How does a nanobody take hold of a helical surface where hydrophobic side chains lie among polar and charged ones? This site, on an anti-sigma factor antagonist from Candidatus Omnitrophota, mixes leucine, isoleucine, valine and alanine with serine, threonine, glutamate and lysine. A binder has to cover the oily parts without leaving the polar groups cut off from both water and partners.

Target sequence: MHVAITEHSGVTVINIKGDIDINNSPEMKKFFDQVVREKRDKVLINLELVDYVDSSGLATLVEIYKKLRVYGGKLKLAKLSLKVKGLFEITKLNKLFDIVETESELYNFS

Starting nanobody: EVQLVESGGGLVQAGGSLRLSCVASGITVSTAVLAWYRQPPGNERDWVATIILDAVVYADSVKGRFTVSRDNAKNTLYLQMNSLEPEDTATYYCWDIARNIWGQGTLVTVSS

This is the structural model for those sequences.
Amino acid sequence: MHVAITEHSGVTVINIKGDIDINNSPEMKKFFDQVVREKRDKVLINLELVDYVDSSGLATLVEIYKKLRVYGGKLKLAKLSLKVKGLFEITKLNKLFDIVETESELYNFS
Amino acid sequence: EVQLVESGGGLVQAGGSLRLSCVASGITVSTAVLAWYRQPPGNERDWVATIILDAVVYADSVKGRFTVSRDNAKNTLYLQMNSLEPEDTATYYCWDIARNIWGQGTLVTVSS
């Protein structure tokens, strides 16, 4: 699993490559905590290169969502694969997150 | 062996409140992805809420009236139901999504 943090038009982009599971969720959480410590107000998590997420990964995503909301930060999840999207639908977490697919949606947080 | 046992159902007047319990064994409530569902008489099961960690997502029909919580020491999930309406009449189930295990259900009847 690889994580890269970039900036685009005032949006903090967290790019994740590889599966998200119990073995690497603590490492991913460290990057998320850095973004929260910096009080980033617009955060996009790019999941385009993620094919699998387990319950530990889901919990870590819910955690950053909650932490951002404490100070009014906004979160989008982008480009979920069909398998990951199915998991969000079964758990109903698709109703919690702002999930976007197209380029016009990625960076418009207003 | 994973078991989920719901309790706390009963007859309540419209506008009233009721708290349901789901006692878990074989899993840890604090780390599980759990849901409340309900089945109105003669209908399919409808989603009520999902909890993961401290985040809860509610169905629109119950949002603002129902609250999910848990007691980790008792390994128990709760559903606090306020401002009950006759359309809330159903058998309520808790569900361990990952293991596809359901409780037996507890009946809630809301009279007008």
């Amino acid at each position: 699993m690889h994580v890269a943090i970039t900036e685009h038009s005032g949006v903090t982009v967290i790019n994740i490559k590889g599966d998200i599971d119990i073995n690497n969720s603590p490492e991913m959480k460290k990057f998320f905590d850095q973004v929260v410590r910096e009080k980033r107000d617009k955060v996009l998590i790019n999941l385009e290169l993620v094919d699998y997420v387990d319950s530990s990964g889901l919990a870590t995503l819910v955690e950053i969502y909650k932490k951002l909301r404490v100070y009014g930060g906004k979160l989008k999840l982008a480009k979920l694969s069909l398998k990951v999207k199915g998991l969000f639908e079964i758990t109903k977490l698709n109703k919690l997150f702002d999930i976007v697919e197209t380029e016009s949606e990625l960076y418009n947080f207003s | 062996e994973v078991q989920l046992v719901e309790s706390g159902g009963g007859l309540v007047q419209a506008g009233g409140s009721l708290r349901l319990s789901c006692v878990a064994s074989g899993i840890t409530v604090s780390t599980a992805v759990l849901a409340w569902y309900r089945q109105p008489p003669g209908n399919e099961r409808d989603w009520v809420a999902t909890i993961i960690l401290d985040a809860v997502v509610y169905a629109d029909s119950v949002k603002g009236r129902f609250t999910v919580s848990r007691d980790n020491a008792k390994n128990t999930l709760y559903l606090q139901m306020n401002s009950l309406e006759p359309e809330d009449t159903a058998t309520y189930y808790c569900w361990d999504i990952a293991r596809n295990i359901w409780g037996q259900g507890t009946l809630v009847t809301v009279s007008s």

All structures and binding outcomes described here are computed, and none has been measured. Residues are numbered sequentially along each chain, not by an antibody scheme. Each design is made from the best one so far, called the parent, and compared with it.

What does A55L do in the binder's CDR2 loop? Computed binding stays about level. Ala55 only grazes target Val62, Lys66 and Leu96, while leucine rests against Val62, Tyr65 and Leu96. There seems to be room for a larger side chain, but the added contact brings no clear benefit, and alanine stays.

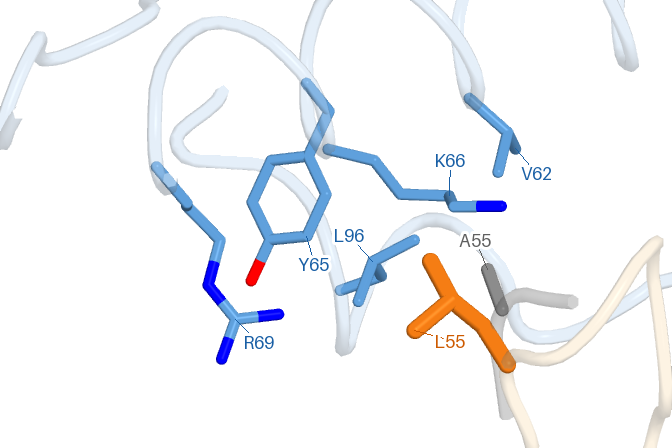
A55L is shown with the old side chain in gray, the new one in orange, and target Val62, Tyr65, Lys66, Arg69 and Leu96 in blue. The close-ups each come from a single predicted structure, whose polar contacts are dashed; a bond that most other predictions lack is treated as absent in the text.

What happens when L53G removes a CDR2 side chain? The design ranks about the same as the parent and is set aside. Leu53 lies against target Ala59, which glycine hardly reaches. Binder Asp54 loses its salt bridge to target Lys66 and binder Val57 leaves target Lys95, but binder Val33 meets target Ser55, perhaps in partial compensation.

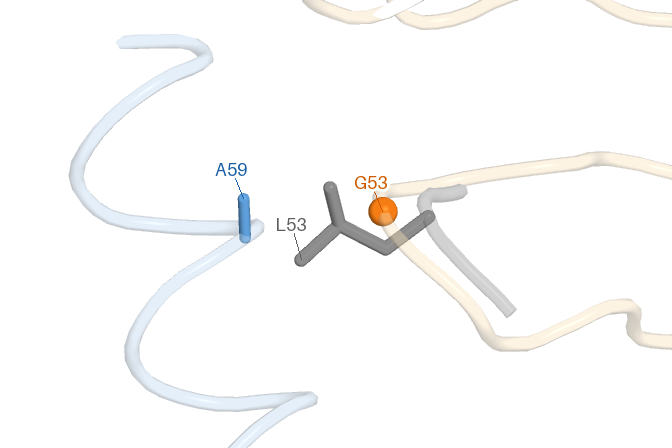
L53G is shown beside target Ala59.

How does I52W, also in CDR2, fare? It is expected to reduce affinity greatly. Ile52 sits among target Leu58, Ala59, Val62 and Leu93, a hydrophobic patch suited to an aliphatic side chain. With tryptophan, no reliable bound arrangement emerges, plausibly because the rigid indole is too large for the space.

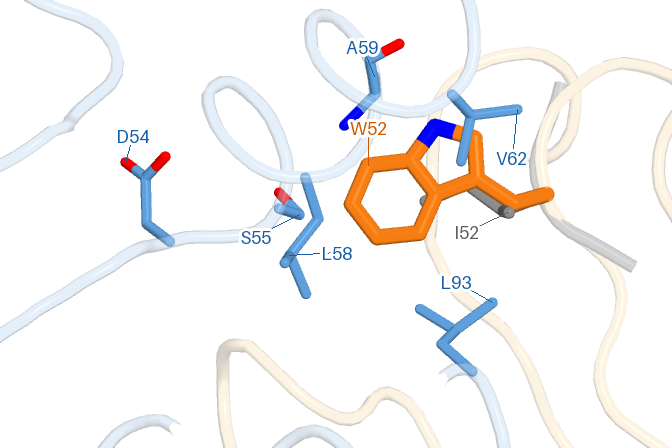
I52W is shown among target Ser55, Leu58, Ala59, Val62 and Leu93.

What comes of L34M in CDR1? The ranking hardly moves, and the parent is kept. Neither leucine nor methionine makes lasting contact with the target. Binder Ile52 and Val57 lose touch with target Val62 and Lys95 respectively, at no evident cost.

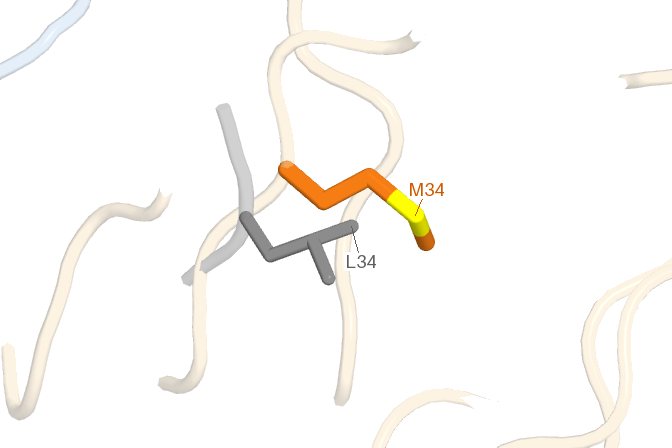
L34M is shown with no target residue near enough to draw.

What is the effect of T50N in CDR2? Computed binding goes down sharply. Thr50 forms a hydrogen bond to the backbone of target Thr91, whereas the asparagine design cannot be placed on the target with confidence. An amide can form hydrogen bonds too, so threonine's particular reach and shape probably matter more than polarity alone.

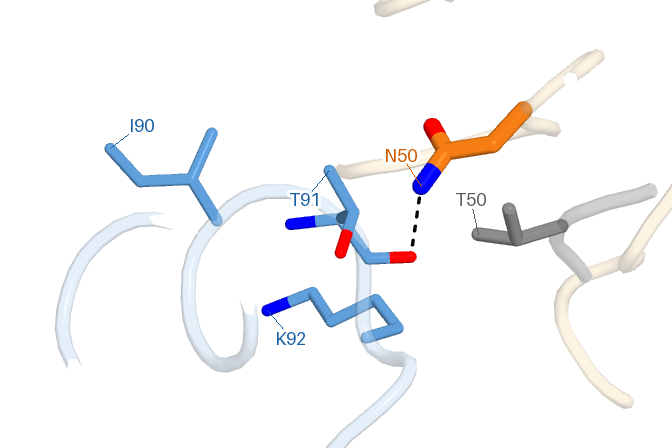
T50N is shown near target Ile90, Thr91 and Lys92.

Where does V33Y, in CDR1, leave the design? It ranks worse. Val33 just brushes target Ser55 and Thr91, and with tyrosine the position of the nanobody becomes uncertain. A long aromatic side chain may overfill the gap that valine leaves. The starting sequence remains the parent.

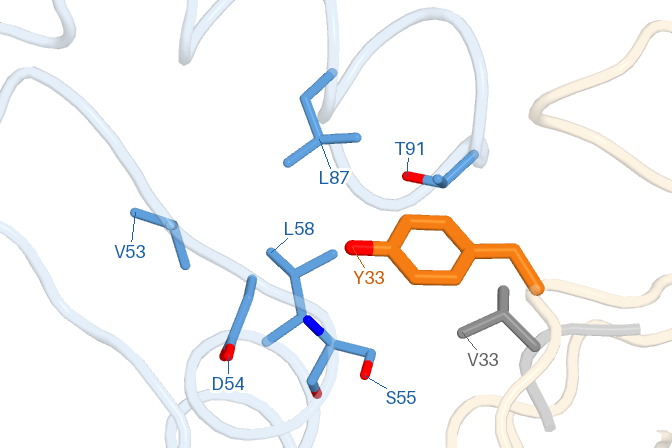
V33Y is shown with target Ser55, Leu58, Leu87 and Thr91.

What follows when D54Y puts an aromatic ring in CDR2? The change is expected to enhance affinity, and this design becomes the parent. Binder Asp54 gives up its salt bridge with target Lys66, while tyrosine lies against target Ala59 and Glu63 and forms a hydrogen bond to that glutamate. A ring with a polar tip may suit this mixed surface better than a charge pair competing with water.

The neighbors adjust as well. Binder Ile52, Leu53 and Ala55 gain contact with target Ser55, Ser56 and Ala59 respectively, while Ile52 parts from target Val62 and binder Val57 from target Lys95.

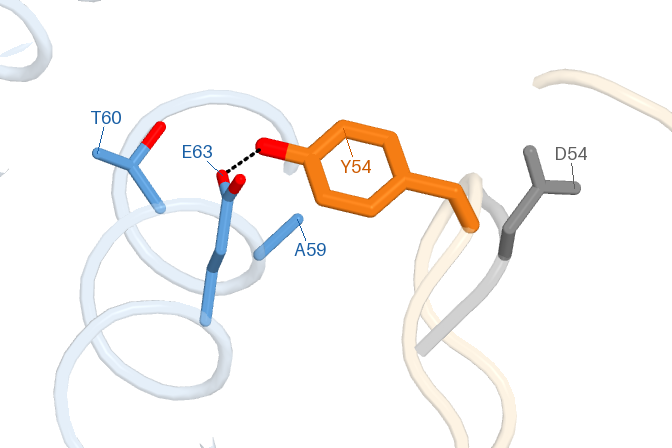
D54Y is shown by target Ala59, Thr60 and Glu63, with the old binder laid onto the new pose.

How does the design respond to W95M in CDR3? Computed binding goes down. Binder Trp95 leans on target Ile90, and methionine keeps no stable contact with the target. The slimmer, more flexible chain probably fails to replace the broad face of the ring, and tryptophan is retained.

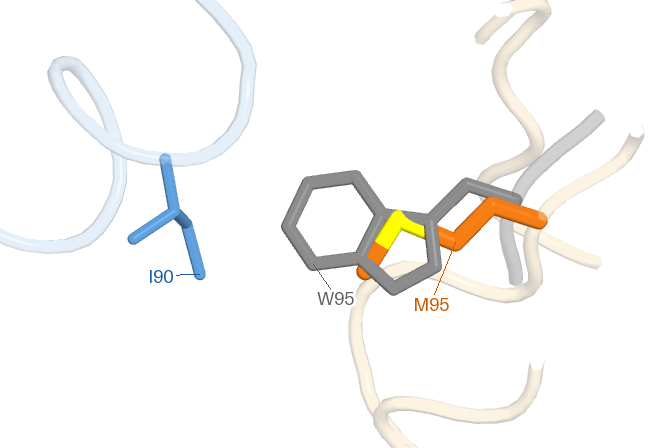
W95M is shown next to target Ile90.

What does histidine do in CDR2, in T50H? The design ranks far worse. In place of threonine's hydrogen bond to the backbone of target Thr91, there is no dependable model of the complex. As with asparagine, a polar side chain of a different shape seems to fit poorly.

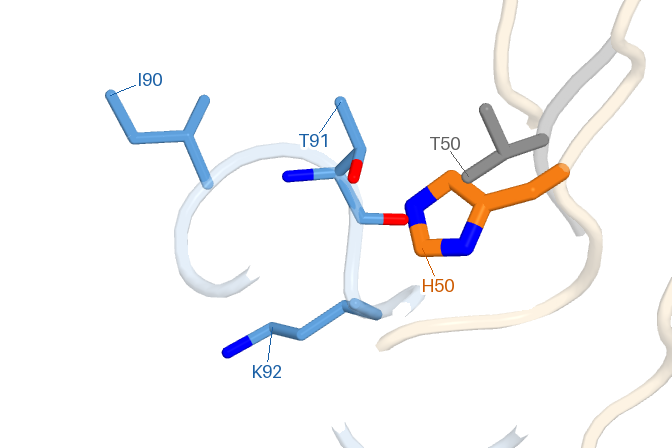
T50H is shown alongside target Ile90, Thr91 and Lys92.

And tyrosine at the same position, T50Y? It is expected to reduce affinity. Tyrosine keeps the hydrogen bond to the backbone of target Thr91, adds one to that of Lys92, and presses on Lys92 and Leu93. However, binder framework residue Trp47 trades target Lys92 and Lys95 for Leu96, and binder Ile52 leaves target Ser55. Binder Ala55 and Val57 now meet target Glu63 and Tyr65. The ring appears to shift the whole interface at a cost that outweighs its local gains, so Thr50 stays.

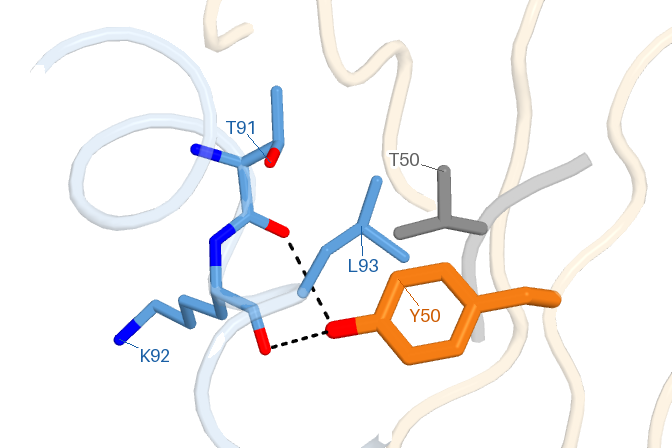
T50Y is shown with target Thr91, Lys92 and Leu93.

What difference does V56I make in CDR2? Computed binding goes up, and the change is carried forward. Both residues form a hydrogen bond to target Lys66 through their own backbone, so the direct contact does not explain the gain. Binder Thr50 now also nestles against target Thr91, which may reflect a subtle settling of the loop.

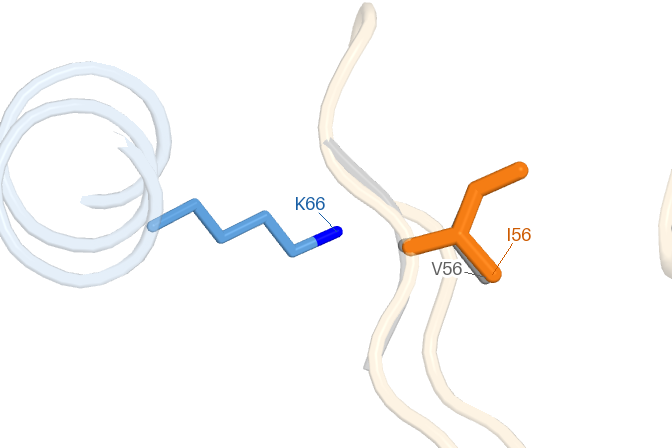
V56I is shown beside target Lys66.

How does I52L, a swap between isomers, turn out? It ranks far worse than the parent. Isoleucine touches target Ser55, Leu58 and Leu93, while leucine touches Leu58, Ala59 and Leu93. Binder Tyr54 loses both its packing and its hydrogen bond with target Glu63, and binder Leu53 leaves target Ala59. New contacts from binder Val33 and the Leu53 backbone to target Ser55, and from binder Val57 to target Leu93, do not compensate. Moving the branch point seems to disturb how CDR2 sits.

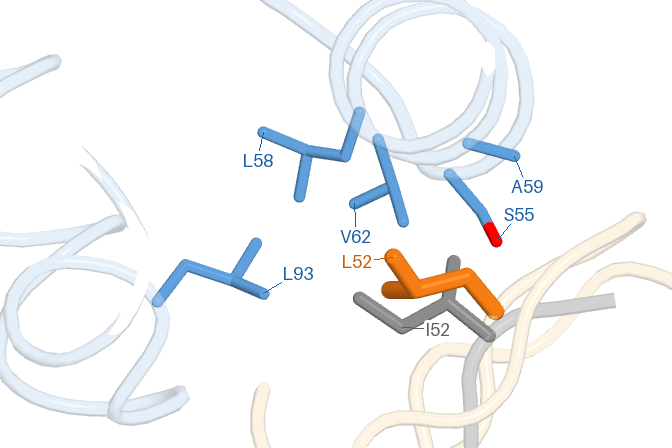
I52L is shown among target Ser55, Leu58, Ala59, Val62 and Leu93.

What happens when CDR1 and CDR3 change together in V33L/W95Y? The pair is expected to enhance affinity, and both changes enter the parent. Binder Leu33 rests firmly on target Thr91, which valine only skims, while Tyr95 lacks tryptophan's contact with target Ile90. Better cover of Thr91 is a possible reason, but neither change is tested alone, so neither can take the credit.

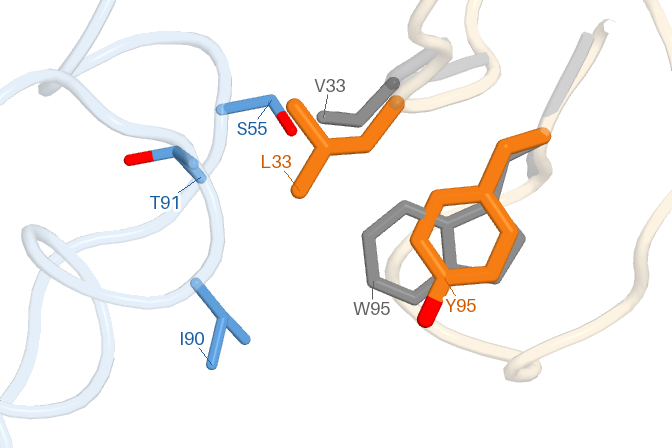
V33L/W95Y is shown with target Ser55, Ile90 and Thr91.

What does Y54D, a return to the starting residue, do in this parent? Computed binding goes down steeply. Tyrosine's contacts with target Ala59 and Glu63 vanish, hydrogen bond included, and aspartate finds no lasting partner, not even its earlier one, target Lys66. Binder Lys63 also comes close to target Arg69, where like charges may repel. The result supports the value of tyrosine here.

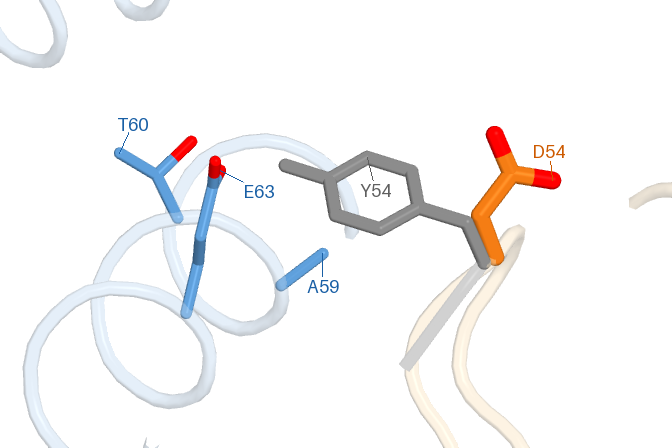
Y54D is shown near target Ala59, Thr60 and Glu63.

How does Y54F/I97N, spanning CDR2 and CDR3, compare with the parent? It ranks far worse. Phenylalanine still lies against target Ala59 and Glu63 but has no hydroxyl for the hydrogen bond. Binder Asn97 touches target Ile90 and Thr91 as isoleucine does, and binder Tyr37 gains contact with target Lys92. The cost could come from the missing hydrogen bond, from an amide set against a largely nonpolar surface, or from both.

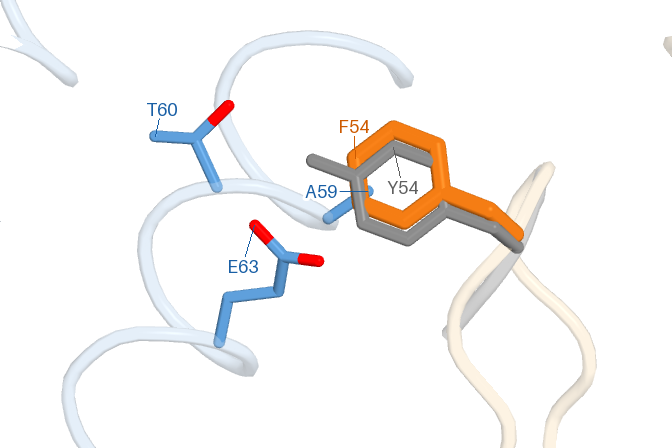
Y54F is shown by target Ala59, Thr60 and Glu63.

What is the result of I52T in CDR2? The change is expected to reduce affinity. In this parent, Ile52 reaches target Ser55, Leu58, Ala59 and Leu93, and threonine keeps only Leu58 and Ala59. Elsewhere, binder Leu33 meets target Leu58, the binder's Leu53 backbone bonds to target Ser55, and binder Tyr54 bonds to the backbone of target Thr60. Threonine branches as isoleucine does, but is probably too short and polar for this patch.

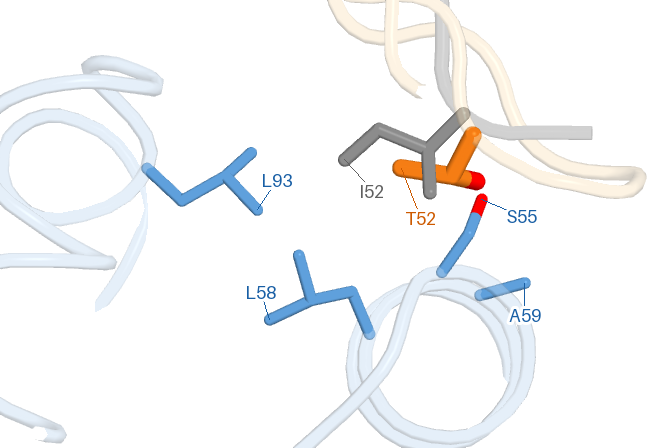
I52T is shown among target Ser55, Leu58, Ala59 and Leu93.

What does a positive charge in CDR1, from S30R, do? Computed binding is essentially unchanged. Neither serine nor arginine holds a contact with the target, which suggests that the position lies outside the interface. Serine is kept.

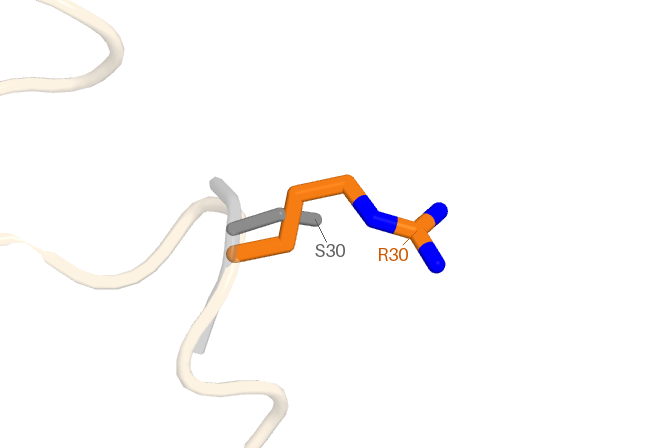
S30R is shown without target residues, none being close enough to draw.

How does L53Q in CDR2 affect the design? It ranks worse. Leucine spreads over target Ser55, Ser56 and Ala59, and glutamine exchanges that cover for a hydrogen bond to Ser55. Since glycine is tolerated in the starting design, lost packing may not be the whole reason. Leucine's contacts are broader in this parent, and taking an amide out of water may carry its own cost.

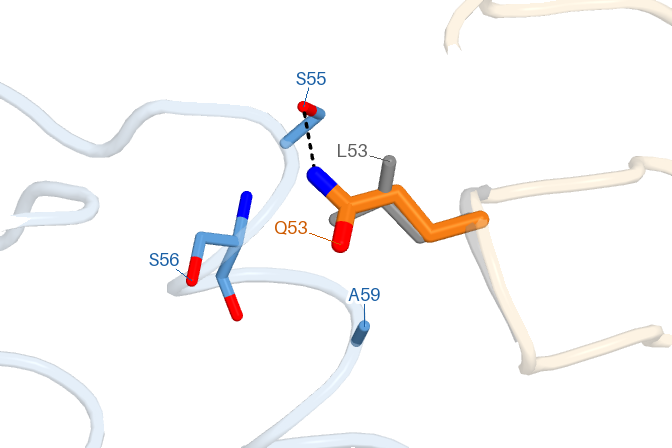
L53Q is shown with target Ser55, Ser56 and Ala59.

What comes of I97W in CDR3? Computed binding goes down by a large margin. Tryptophan meets target Ile90 and Thr91 just as isoleucine does, but binder Thr50, Leu53 and Ala55 lose their packing against target Thr91, Ser55 and Ala59 respectively. Binder Tyr54 and Val57 pick up target Lys66 and Lys95. The bulky ring may tilt the nanobody away from its closer fit.

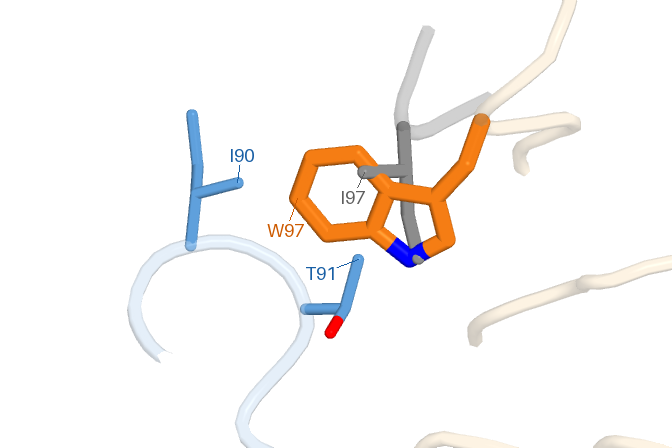
I97W is shown next to target Ile90 and Thr91.

Which design ranks best overall? It is the one carrying V33L/D54Y/V56I/W95Y, which ranks far better than the start and has a confidently predicted interface.

Final nanobody: EVQLVESGGGLVQAGGSLRLSCVASGITVSTALLAWYRQPPGNERDWVATIILYAIVYADSVKGRFTVSRDNAKNTLYLQMNSLEPEDTATYYCYDIARNIWGQGTLVTVSS

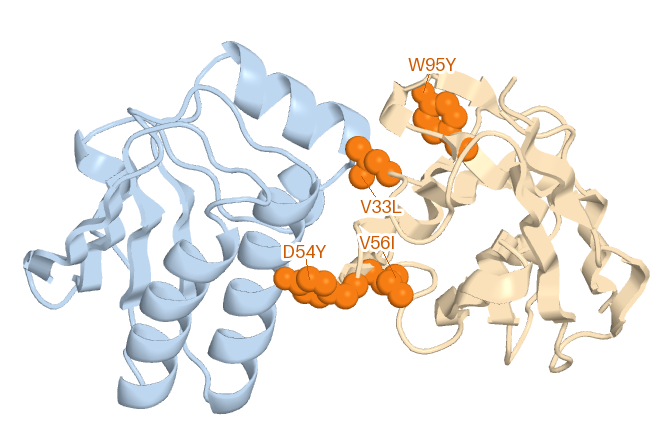
The whole final complex is shown with the target in pale blue, the binder in pale orange, and the side chains that differ from the start as orange spheres.

What, then, does this target want from a binder? The predictions favor an interface carried mainly by CDR2. At binder position 52 they favor isoleucine, against target Ser55, Leu58, Ala59 and Leu93, over a larger, more polar or differently branched residue. At 50 they favor threonine, bonded to the backbone of target Thr91, and at 54 tyrosine, covering target Ala59 and bonding to Glu63. Leucine is preferred to glutamine at 53, and isoleucine to valine at 56, whose backbone bonds to target Lys66.

Around this center, the favored design uses aliphatic side chains of modest size. Binder Leu33 and Ile97 cover target Thr91, with Ile97 also on Ile90, although the support for Leu33 comes only together with Tyr95. Binder Ala55 and Val57 between them cover target Ala59, Val62, Leu93 and Leu96, and framework Trp47 lies against target Lys92 and Lys95.

The predictions argue against the aromatic residues tried at binder positions 33, 50, 52 and 97, against aspartate at 54 and against methionine at 95. They favor side chains that fit while leaving their neighbors well seated, and an extra hydrogen bond or a larger contact does not by itself raise computed binding.